# Reading a nanobody interface with H/ACA ribonucleoprotein complex subunit 2

Our starting design is a 118-residue nanobody whose three binding loops rest across helices, strands and loops of its target, H/ACA ribonucleoprotein complex subunit 2 from Tubulinosematidae. All structures and outcomes here are computed, not measured.

Target: MTTSSIDPRATPLASEDQCSQLYTKIKILRNAKNVRIGINEVTKVLNDGKAQLVAIAADIVPFEIIQTLPMICEDKNVSFIFCRSSAALGNATGVNRASACVIFYTNDNEYKRNDKIIKDLKLTLG

Starting nanobody: QVQLVESGGGLVQAGGSLRLSCVVSGSVSFGYTMGWYRQAPGKQRELVAAIKYLGSTEYVDSVKGRFTISKDNAKKTVYLQMNSLKPEDTADYFCNLKHLFNPSDEVWGQGTQVTVSS

Backbone model:
Amino acid sequence: MTTSSIDPRATPLASEDQCSQLYTKIKILRNAKNVRIGINEVTKVLNDGKAQLVAIAADIVPFEIIQTLPMICEDKNVSFIFCRSSAALGNATGVNRASACVIFYTNDNEYKRNDKIIKDLKLTLG
Amino acid sequence: QVQLVESGGGLVQAGGSLRLSCVVSGSVSFGYTMGWYRQAPGKQRELVAAIKYLGSTEYVDSVKGRFTISKDNAKKTVYLQMNSLKPEDTADYFCNLKHLFNPSDEVWGQGTQVTVSS
Repeated sequence: MTTSSIDPRATPLASEDQCSQLYTKIKILRNAKNVRIGINEVTKVLNDGKAQLVAIAADIVPFEIIQTLPMICEDKNVSFIFCRSSAALGNATGVNRASACVIFYTNDNEYKRNDKIIKDLKLTLG
Repeated sequence: QVQLVESGGGLVQAGGSLRLSCVVSGSVSFGYTMGWYRQAPGKQRELVAAIKYLGSTEYVDSVKGRFTISKDNAKKTVYLQMNSLKPEDTADYFCNLKHLFNPSDEVWGQGTQVTVSS
């Protein structure tokens, strides 16, 4: 286990169990268009005002690639958490590559059920 | 469970200074916003200052330039430095903690009285 690959600035950091819950909810929500992936898409959704939660991969090197995301989240009053593996994050979204971040958001066409799933995830995280 | 313990309140003359402290005890696994609120007799509790998880701050207009919120993460303590105090700052001051993911899950301190005499 190479914990030295996790930058100390990656806080709050999800436990392994919390990461598993994050990945499960991403898999459920990816087909319902309640998630976006990648730094550009996440930043766009953050500026849109519908963001509910951002998961950021703590193993991204160099950390400077993702370091502004927590600051943007705090400025927009959006919850954020670091997860442990960009590879696992990418796998959860259904892409065939590592992903730096994922955003959970509400959509104008969303059912209340999907909003509840995001809310319940936030309670589990924390 | 999380508990907040305030200290530093008291009686002070107008123009004076006071420093409030709020110590967080217990286990807090994720990030949080800390704040100071105040409530004067017959008025609603109002935000005075907040310091967010990454350190950004906000203040109510009436205290800007006079009050400073800061934190010491190692000591799990948040401070409110109150300078140039006015009689209208007289109130019970309450420390507040809001969890990053569940902001409706708030923790409040018991409060500390600040009295500013003319």

Numbering is sequential along each chain, with no antibody scheme. In the binder's CDR2, Lys52, Tyr53, Leu54 and Ser56 gather around target Glu74. CDR3 sets Phe101 among target Leu53, Ile81 and Leu125, while Phe30 of CDR1 reaches target Pro12 and its neighbours. Each mutant carries substitutions in the best nanobody so far, which we call the baseline.

## 1. Tyr53Phe and Gly55Pro

Tyr53 hydrogen-bonds to target Thr11 and lies against Pro12 and Phe80; Gly55 grazes target Glu74. Tighter or looser binding after these substitutions?

Result: Looser, by prediction. No reliable pose emerges. Proline may restrict a loop that binds through its backbone, though neither substitution is tested alone.

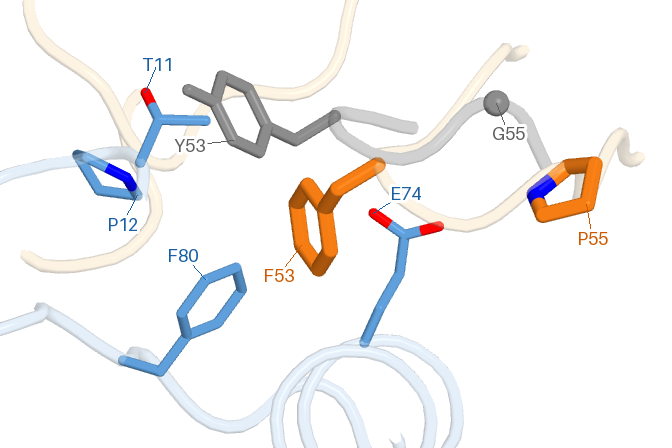
Tyr53Phe and Gly55Pro overlaid on the baseline pose, with old side chains gray, new ones orange, and target Thr11, Pro12, Glu74 and Phe80 blue. In every panel, a dashed line is a polar contact in that particular model; some don't hold up in repeat predictions, and the text doesn't count them.

## 2. Leu54Phe and Phe101Leu

Leu54 touches target Pro70, Met71, Glu74 and Phe80; Phe101 spans the target's strands and C-terminal end. If the binder carried both substitutions, would binding get stronger?

Result: No, it is predicted to weaken. The placement is uncertain, but leucine may cover the broad nonpolar patch less well than Phe101.

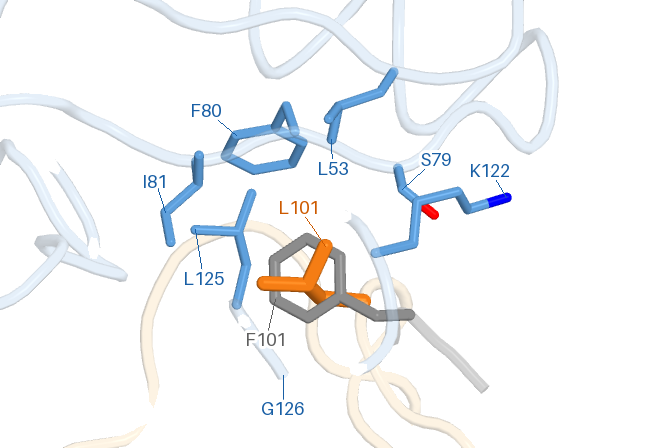
Phe101Leu beside target Leu53, Ile81 and Leu125.

## 3. Tyr53Thr and Leu100His

Both original side chains lean on target Pro12. Which binds more tightly, this mutant or the baseline?

Result: The baseline, in the prediction. The mutant cannot be placed confidently. A short threonine and a polar histidine plausibly make poorer partners for the proline ring.

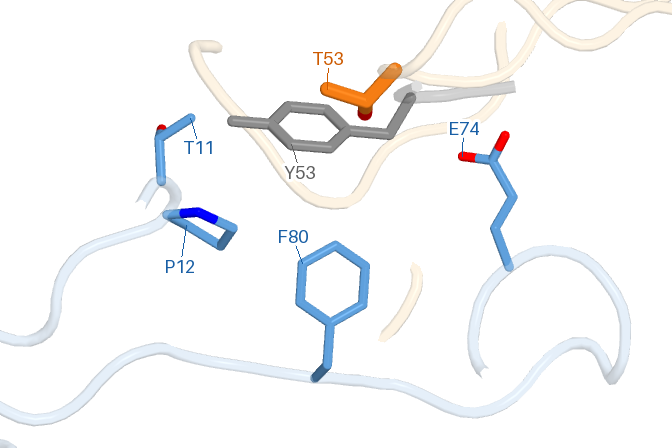
Tyr53Thr overlaid on the baseline pose, near target Pro12 and Phe80.

## 4. Tyr53Arg and Asn102Gln

Tyr53 covers target Pro12 and Phe80, and Asn102 meets target Leu123. Would you call this mutant a stronger or weaker binder?

Result: Weaker, as modelled. Without a dependable pose, we can only suspect that flexible, charged arginine replaces the ring poorly.

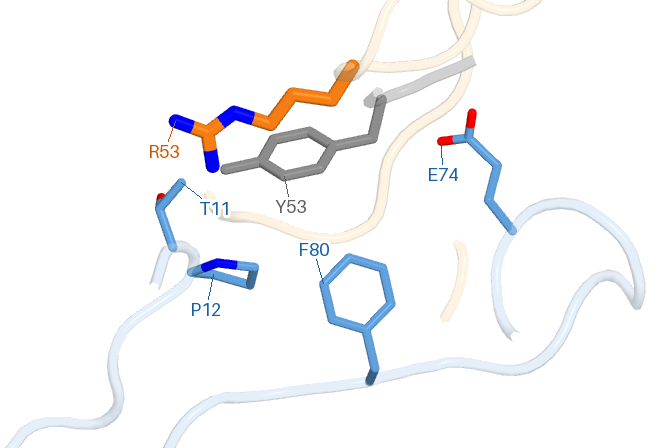
Tyr53Arg overlaid on the baseline pose, near target Thr11, Pro12 and Phe80.

## 5. Leu54Glu and Leu100Ile

Leu54 sits against target Met71 and Glu74, and Leu100 against target Pro12. What is the impact on binding strength?

Result: Predicted strength falls sharply. No trustworthy pose is found. Glutamate would put negative charge on a largely greasy patch beside target Glu74, a likely penalty.

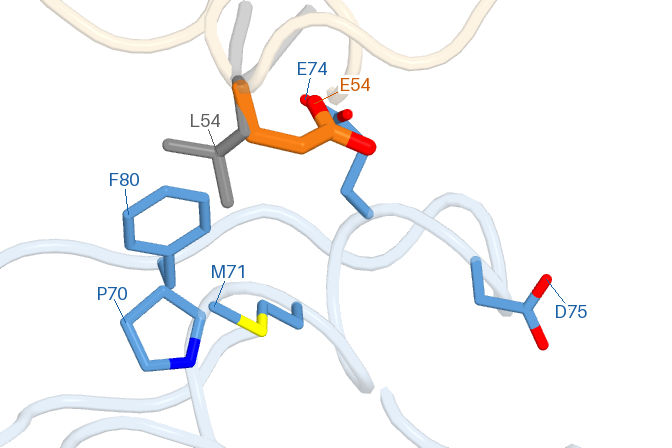
Leu54Glu overlaid on the baseline pose, near target Met71, Glu74 and Asp75.

## 6. Lys52Leu and Leu54Phe

Lys52 hydrogen-bonds to the target's Asn77 and Glu74 backbone, while Leu54 rests on the helix carrying Glu74. Do these substitutions make a weaker binder?

Result: Yes, far weaker by computation. The pose is unresolved, but leucine cannot supply lysine's side-chain hydrogen bonds, which may contribute.

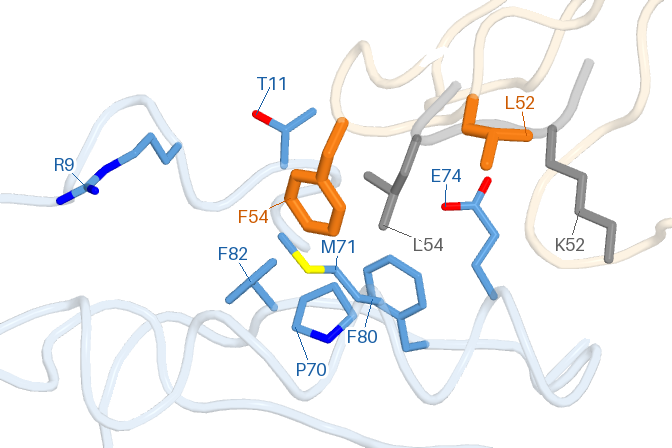
Lys52Leu and Leu54Phe with target Pro70, Met71, Glu74 and Phe80.

## 7. Tyr32Lys and Asp105Tyr

Neither Tyr32 in CDR1 nor Asp105 in CDR3 touches the target consistently. Tighter or looser binding after replacing them?

Result: Tighter, by prediction, and this becomes the baseline. Lys32 contacts and hydrogen-bonds to target Asn77, while Tyr105 finds no lasting partner. Lys52 gives up its own bond to Asn77, and Phe30 leaves target Gly126. Lysine's long reach toward the amide may help, but we cannot divide the credit.

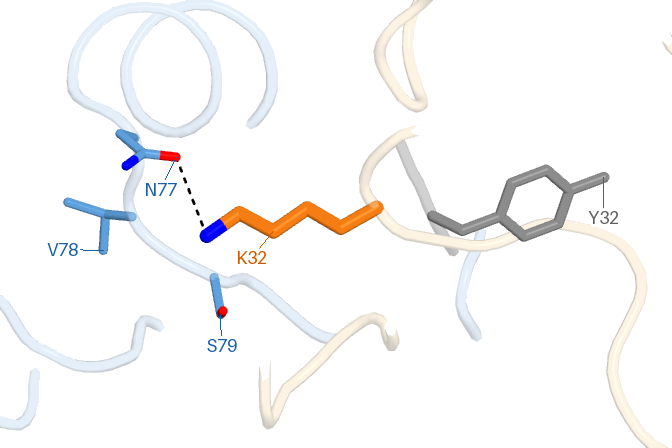
Tyr32Lys beside target Asn77, Val78 and Ser79.

## 8. Lys32Tyr and Tyr53Trp

Lys32 now holds target Asn77, and Tyr53 touches target Thr11, Pro12 and Phe80. If the binder carried these substitutions, would binding get stronger?

Result: No, it is expected to weaken. Tyr32 loses Asn77, though Lys52 regains its bond there. Trp53 still bonds to target Thr11 but misses Phe80. Either the reversal or the larger ring's fit could be responsible.

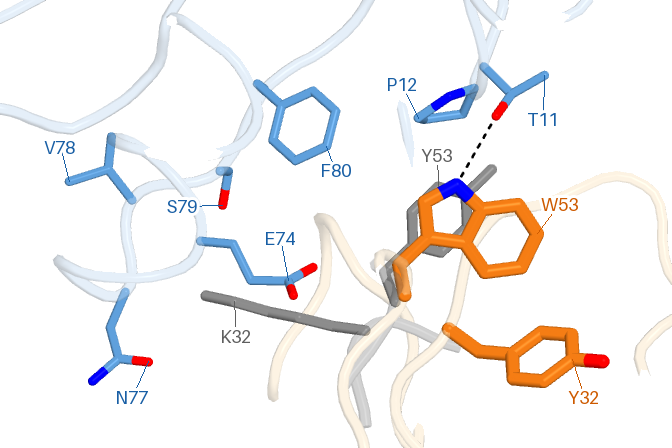
Lys32Tyr and Tyr53Trp with target Thr11, Asn77 and Phe80.

## 9. Gly31Ile and Leu100Met

Gly31 in CDR1 has no regular target partner. Leu100 touches target Pro12, and its backbone bonds to target Ser79. Which binds more tightly, mutant or baseline?

Result: The mutant, as modelled, so both substitutions carry forward. Met100 keeps the backbone bond and also lies against Ser79, while Ile31 makes no persistent contact. A hydrogen bond to target Asn77 passes from Lys32 to Lys52. Flexible methionine may fit better, or isoleucine may steady CDR1.

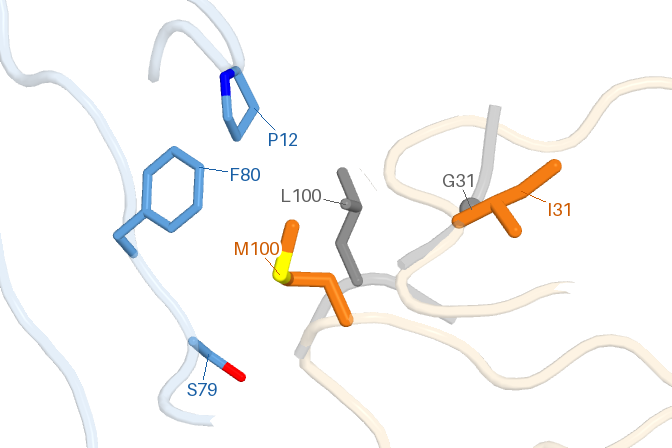
Gly31Ile and Leu100Met with target Pro12, Ser79 and Phe80.

## 10. Leu54Phe and Phe101Val

Leu54 rests on the helix around target Met71. Phe101 reaches target Leu53, Ser79, Phe80, Ile81, Lys122, Leu125 and Gly126. Would you call this mutant stronger or weaker?

Result: A weaker binder, by prediction. Phe54 preserves leucine's contacts, but Val101 no longer reaches target Ser79, Phe80 or Gly126. That points toward valine being too small.

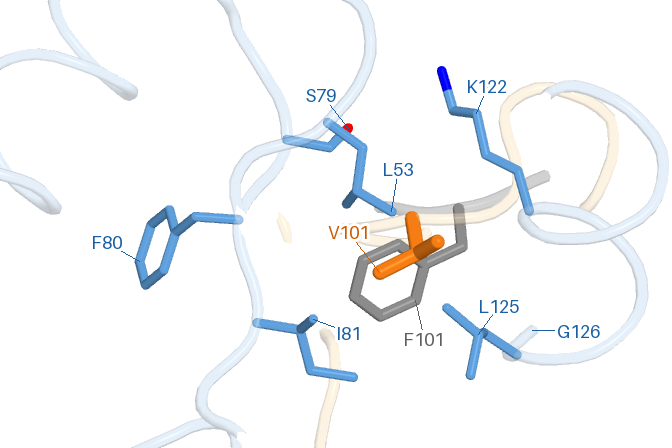
Phe101Val among target Leu53, Ser79, Ile81 and Leu125.

## 11. Tyr53Phe and Phe101Leu

Tyr53 bonds to target Thr11, and Phe101 bridges the target's strands and final helix. How do these substitutions affect binding strength?

Result: Computed strength decreases. Phe53 loses the Thr11 bond but keeps the ring's packing. Leu101 retains only target Lys122, Leu125 and Gly126, so its retreat from the strands is a likely cost.

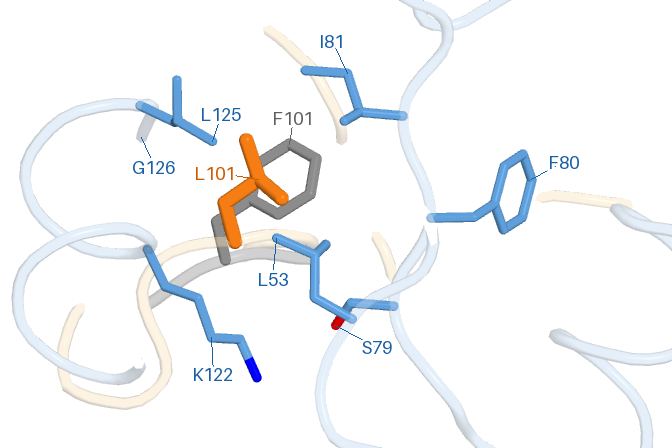
Phe101Leu among target Leu53, Ile81, Lys122 and Leu125.

## 12. His99Arg and Phe101Tyr

His99 touches the target's last residue, Gly126, and Phe101 nestles against target Leu53 and Ile81. Do these substitutions make a weaker binder?

Result: Yes, predicted binding is much weaker. No convincing pose results. Tyrosine's hydroxyl may be hard to accommodate among nonpolar side chains.

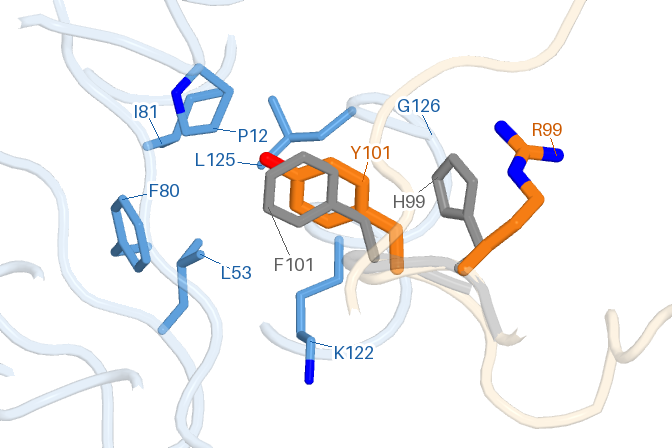
His99Arg and Phe101Tyr overlaid on the baseline pose, near target Leu53, Ile81 and Gly126.

## 13. Tyr53Thr and Asn102Trp

Tyr53 lies against target Thr11, Pro12 and Phe80, and Asn102 against target Leu123. Tighter or looser binding after these substitutions?

Result: Looser, as computed. Trp102 adds a bond to the target's Leu123 backbone and contact with Gly126, but Thr53 keeps only its backbone bond to target Glu74. Losing the ring apparently outweighs those additions.

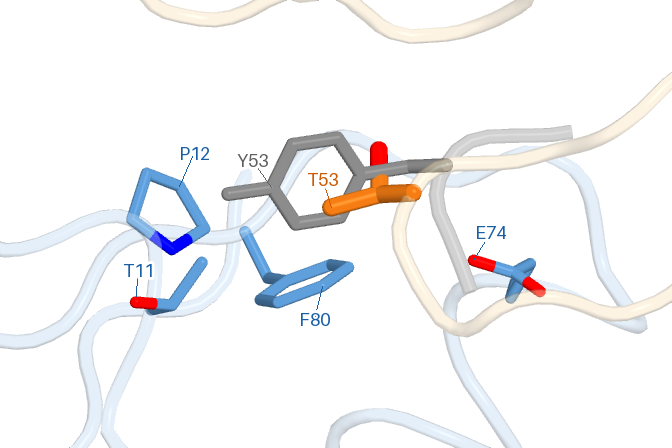
Tyr53Thr beside target Thr11, Pro12, Glu74 and Phe80.

## 14. Tyr53Leu and Phe101Arg

Both original rings touch target Phe80, and Phe101 also meets target Ile81 and Leu125. If the binder carried these substitutions, would binding get stronger?

Result: No, it is predicted to weaken greatly. The binding geometry is uncertain, but removing both rings and bringing charge to a hydrophobic patch is probably costly.

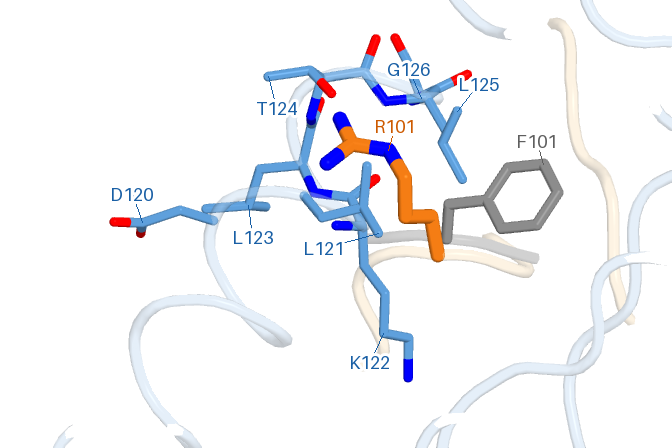
Phe101Arg overlaid on the baseline pose, near target Lys122, Leu125 and Gly126.

## 15. Leu54Thr and Phe101Tyr

Leu54 contacts target Pro70 and Met71, while Phe101 contacts target Leu53 and Leu125. Which binds more tightly, mutant or baseline?

Result: The baseline, by a wide predicted margin. The mutant has no reliable placement. Each substitution brings a hydroxyl to a mostly nonpolar surface, where it may lack a partner.

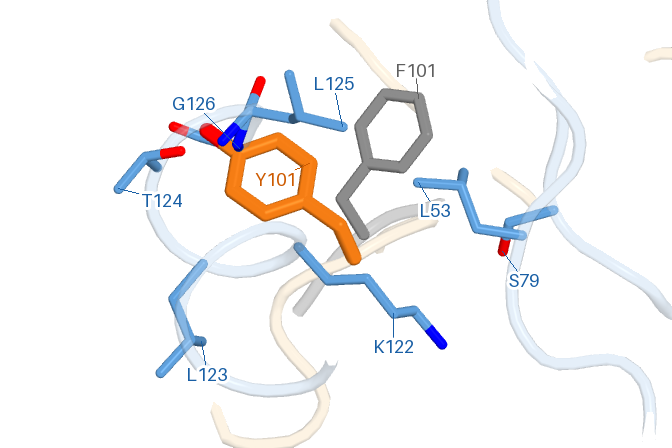
Phe101Tyr overlaid on the baseline pose, near target Leu53, Ser79 and Leu125.

## 16. Leu54Asp and Ser56Arg

Leu54 and Ser56 both bond to target Glu74 through their backbones, and serine adds a side-chain bond. Would you call this mutant stronger or weaker?

Result: A far weaker binder, as modelled. With no settled pose, we can only infer that aspartate repels Glu74, as glutamate might, and that arginine may crowd the loop.

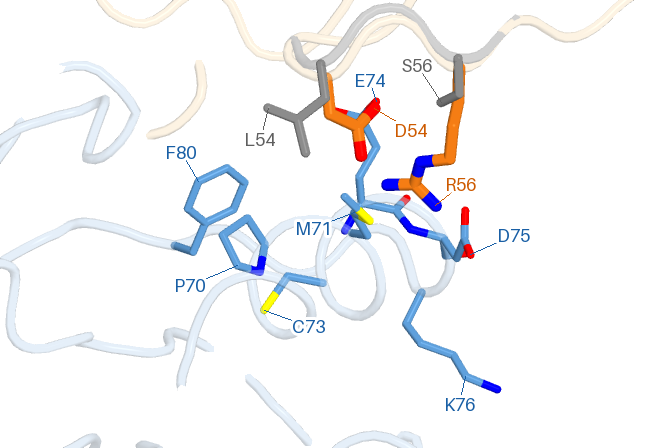
Leu54Asp and Ser56Arg overlaid on the baseline pose, near target Met71, Glu74 and Asp75.

## 17. Tyr53Phe and His99Arg

Tyr53 offers its hydroxyl to target Thr11, and His99 rests on target Gly126. What is the impact on binding strength?

Result: Predicted strength increases, and both substitutions are kept. Phe53 retains the ring's packing without the Thr11 bond, and Arg99 only brushes Gly126. Asn102 gains a bond to the target's Lys122 backbone, and Phe101 trades target Ser79 and Phe80 for Pro12. These contacts do not clearly explain the gain. Both substitutions appeared earlier in losing pairs, which suggests their partners were the trouble there.

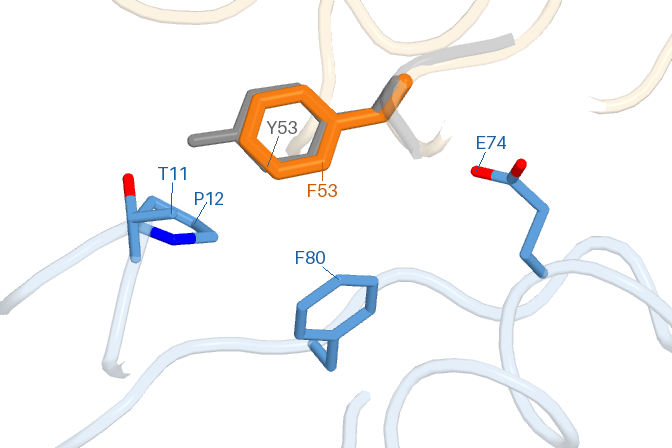
Tyr53Phe beside target Thr11, Pro12, Glu74 and Phe80.

## What does this target want?

Mutant 17 is the best overall, carrying Gly31Ile, Tyr32Lys, Tyr53Phe, His99Arg, Leu100Met and Asp105Tyr. It is predicted to bind far better than the start, with moderate confidence in the modelled interface.

Final nanobody: QVQLVESGGGLVQAGGSLRLSCVVSGSVSFIKTMGWYRQAPGKQRELVAAIKFLGSTEYVDSVKGRFTISKDNAKKTVYLQMNSLKPEDTADYFCNLKRMFNPSYEVWGQGTQVTVSS

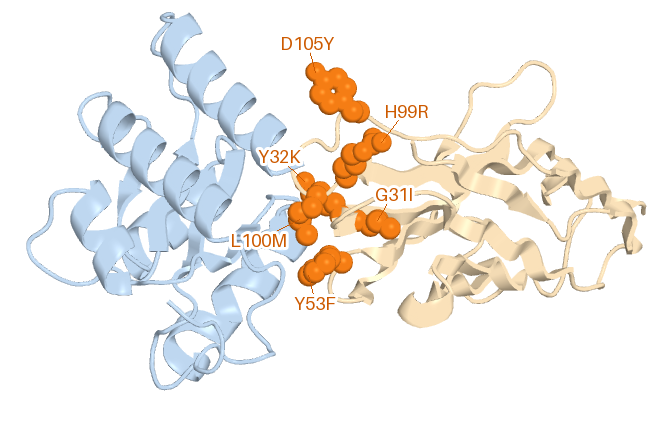
The final complex, with the target pale blue, the binder pale orange and side chains that differ from the start as orange spheres.

The predictions favor three hydrophobic anchors on the binder. Position 53 suits phenylalanine or tyrosine against target Pro12 and Phe80, with the hydroxyl dispensable. Position 54 suits leucine against target Pro70 and Met71. Position 101 suits phenylalanine, spanning target Leu53, Ile81 and Leu125.

Around these, the favored designs keep the hydrogen bonds from CDR2, including Lys52 and Ser56, to target Glu74. They also place Lys32 by target Asn77 and Met100 by target Ser79. Ile31, Arg99 and Tyr105 have less certain roles, though Tyr105 touches target Leu123 in the final model.

Because substitutions come in pairs, every single-position preference is an inference. With that caution, the predictions argue against acidic or small polar residues at binder position 54, against removing or enlarging the ring at 53, and against smaller, hydroxyl-bearing or charged side chains at 101.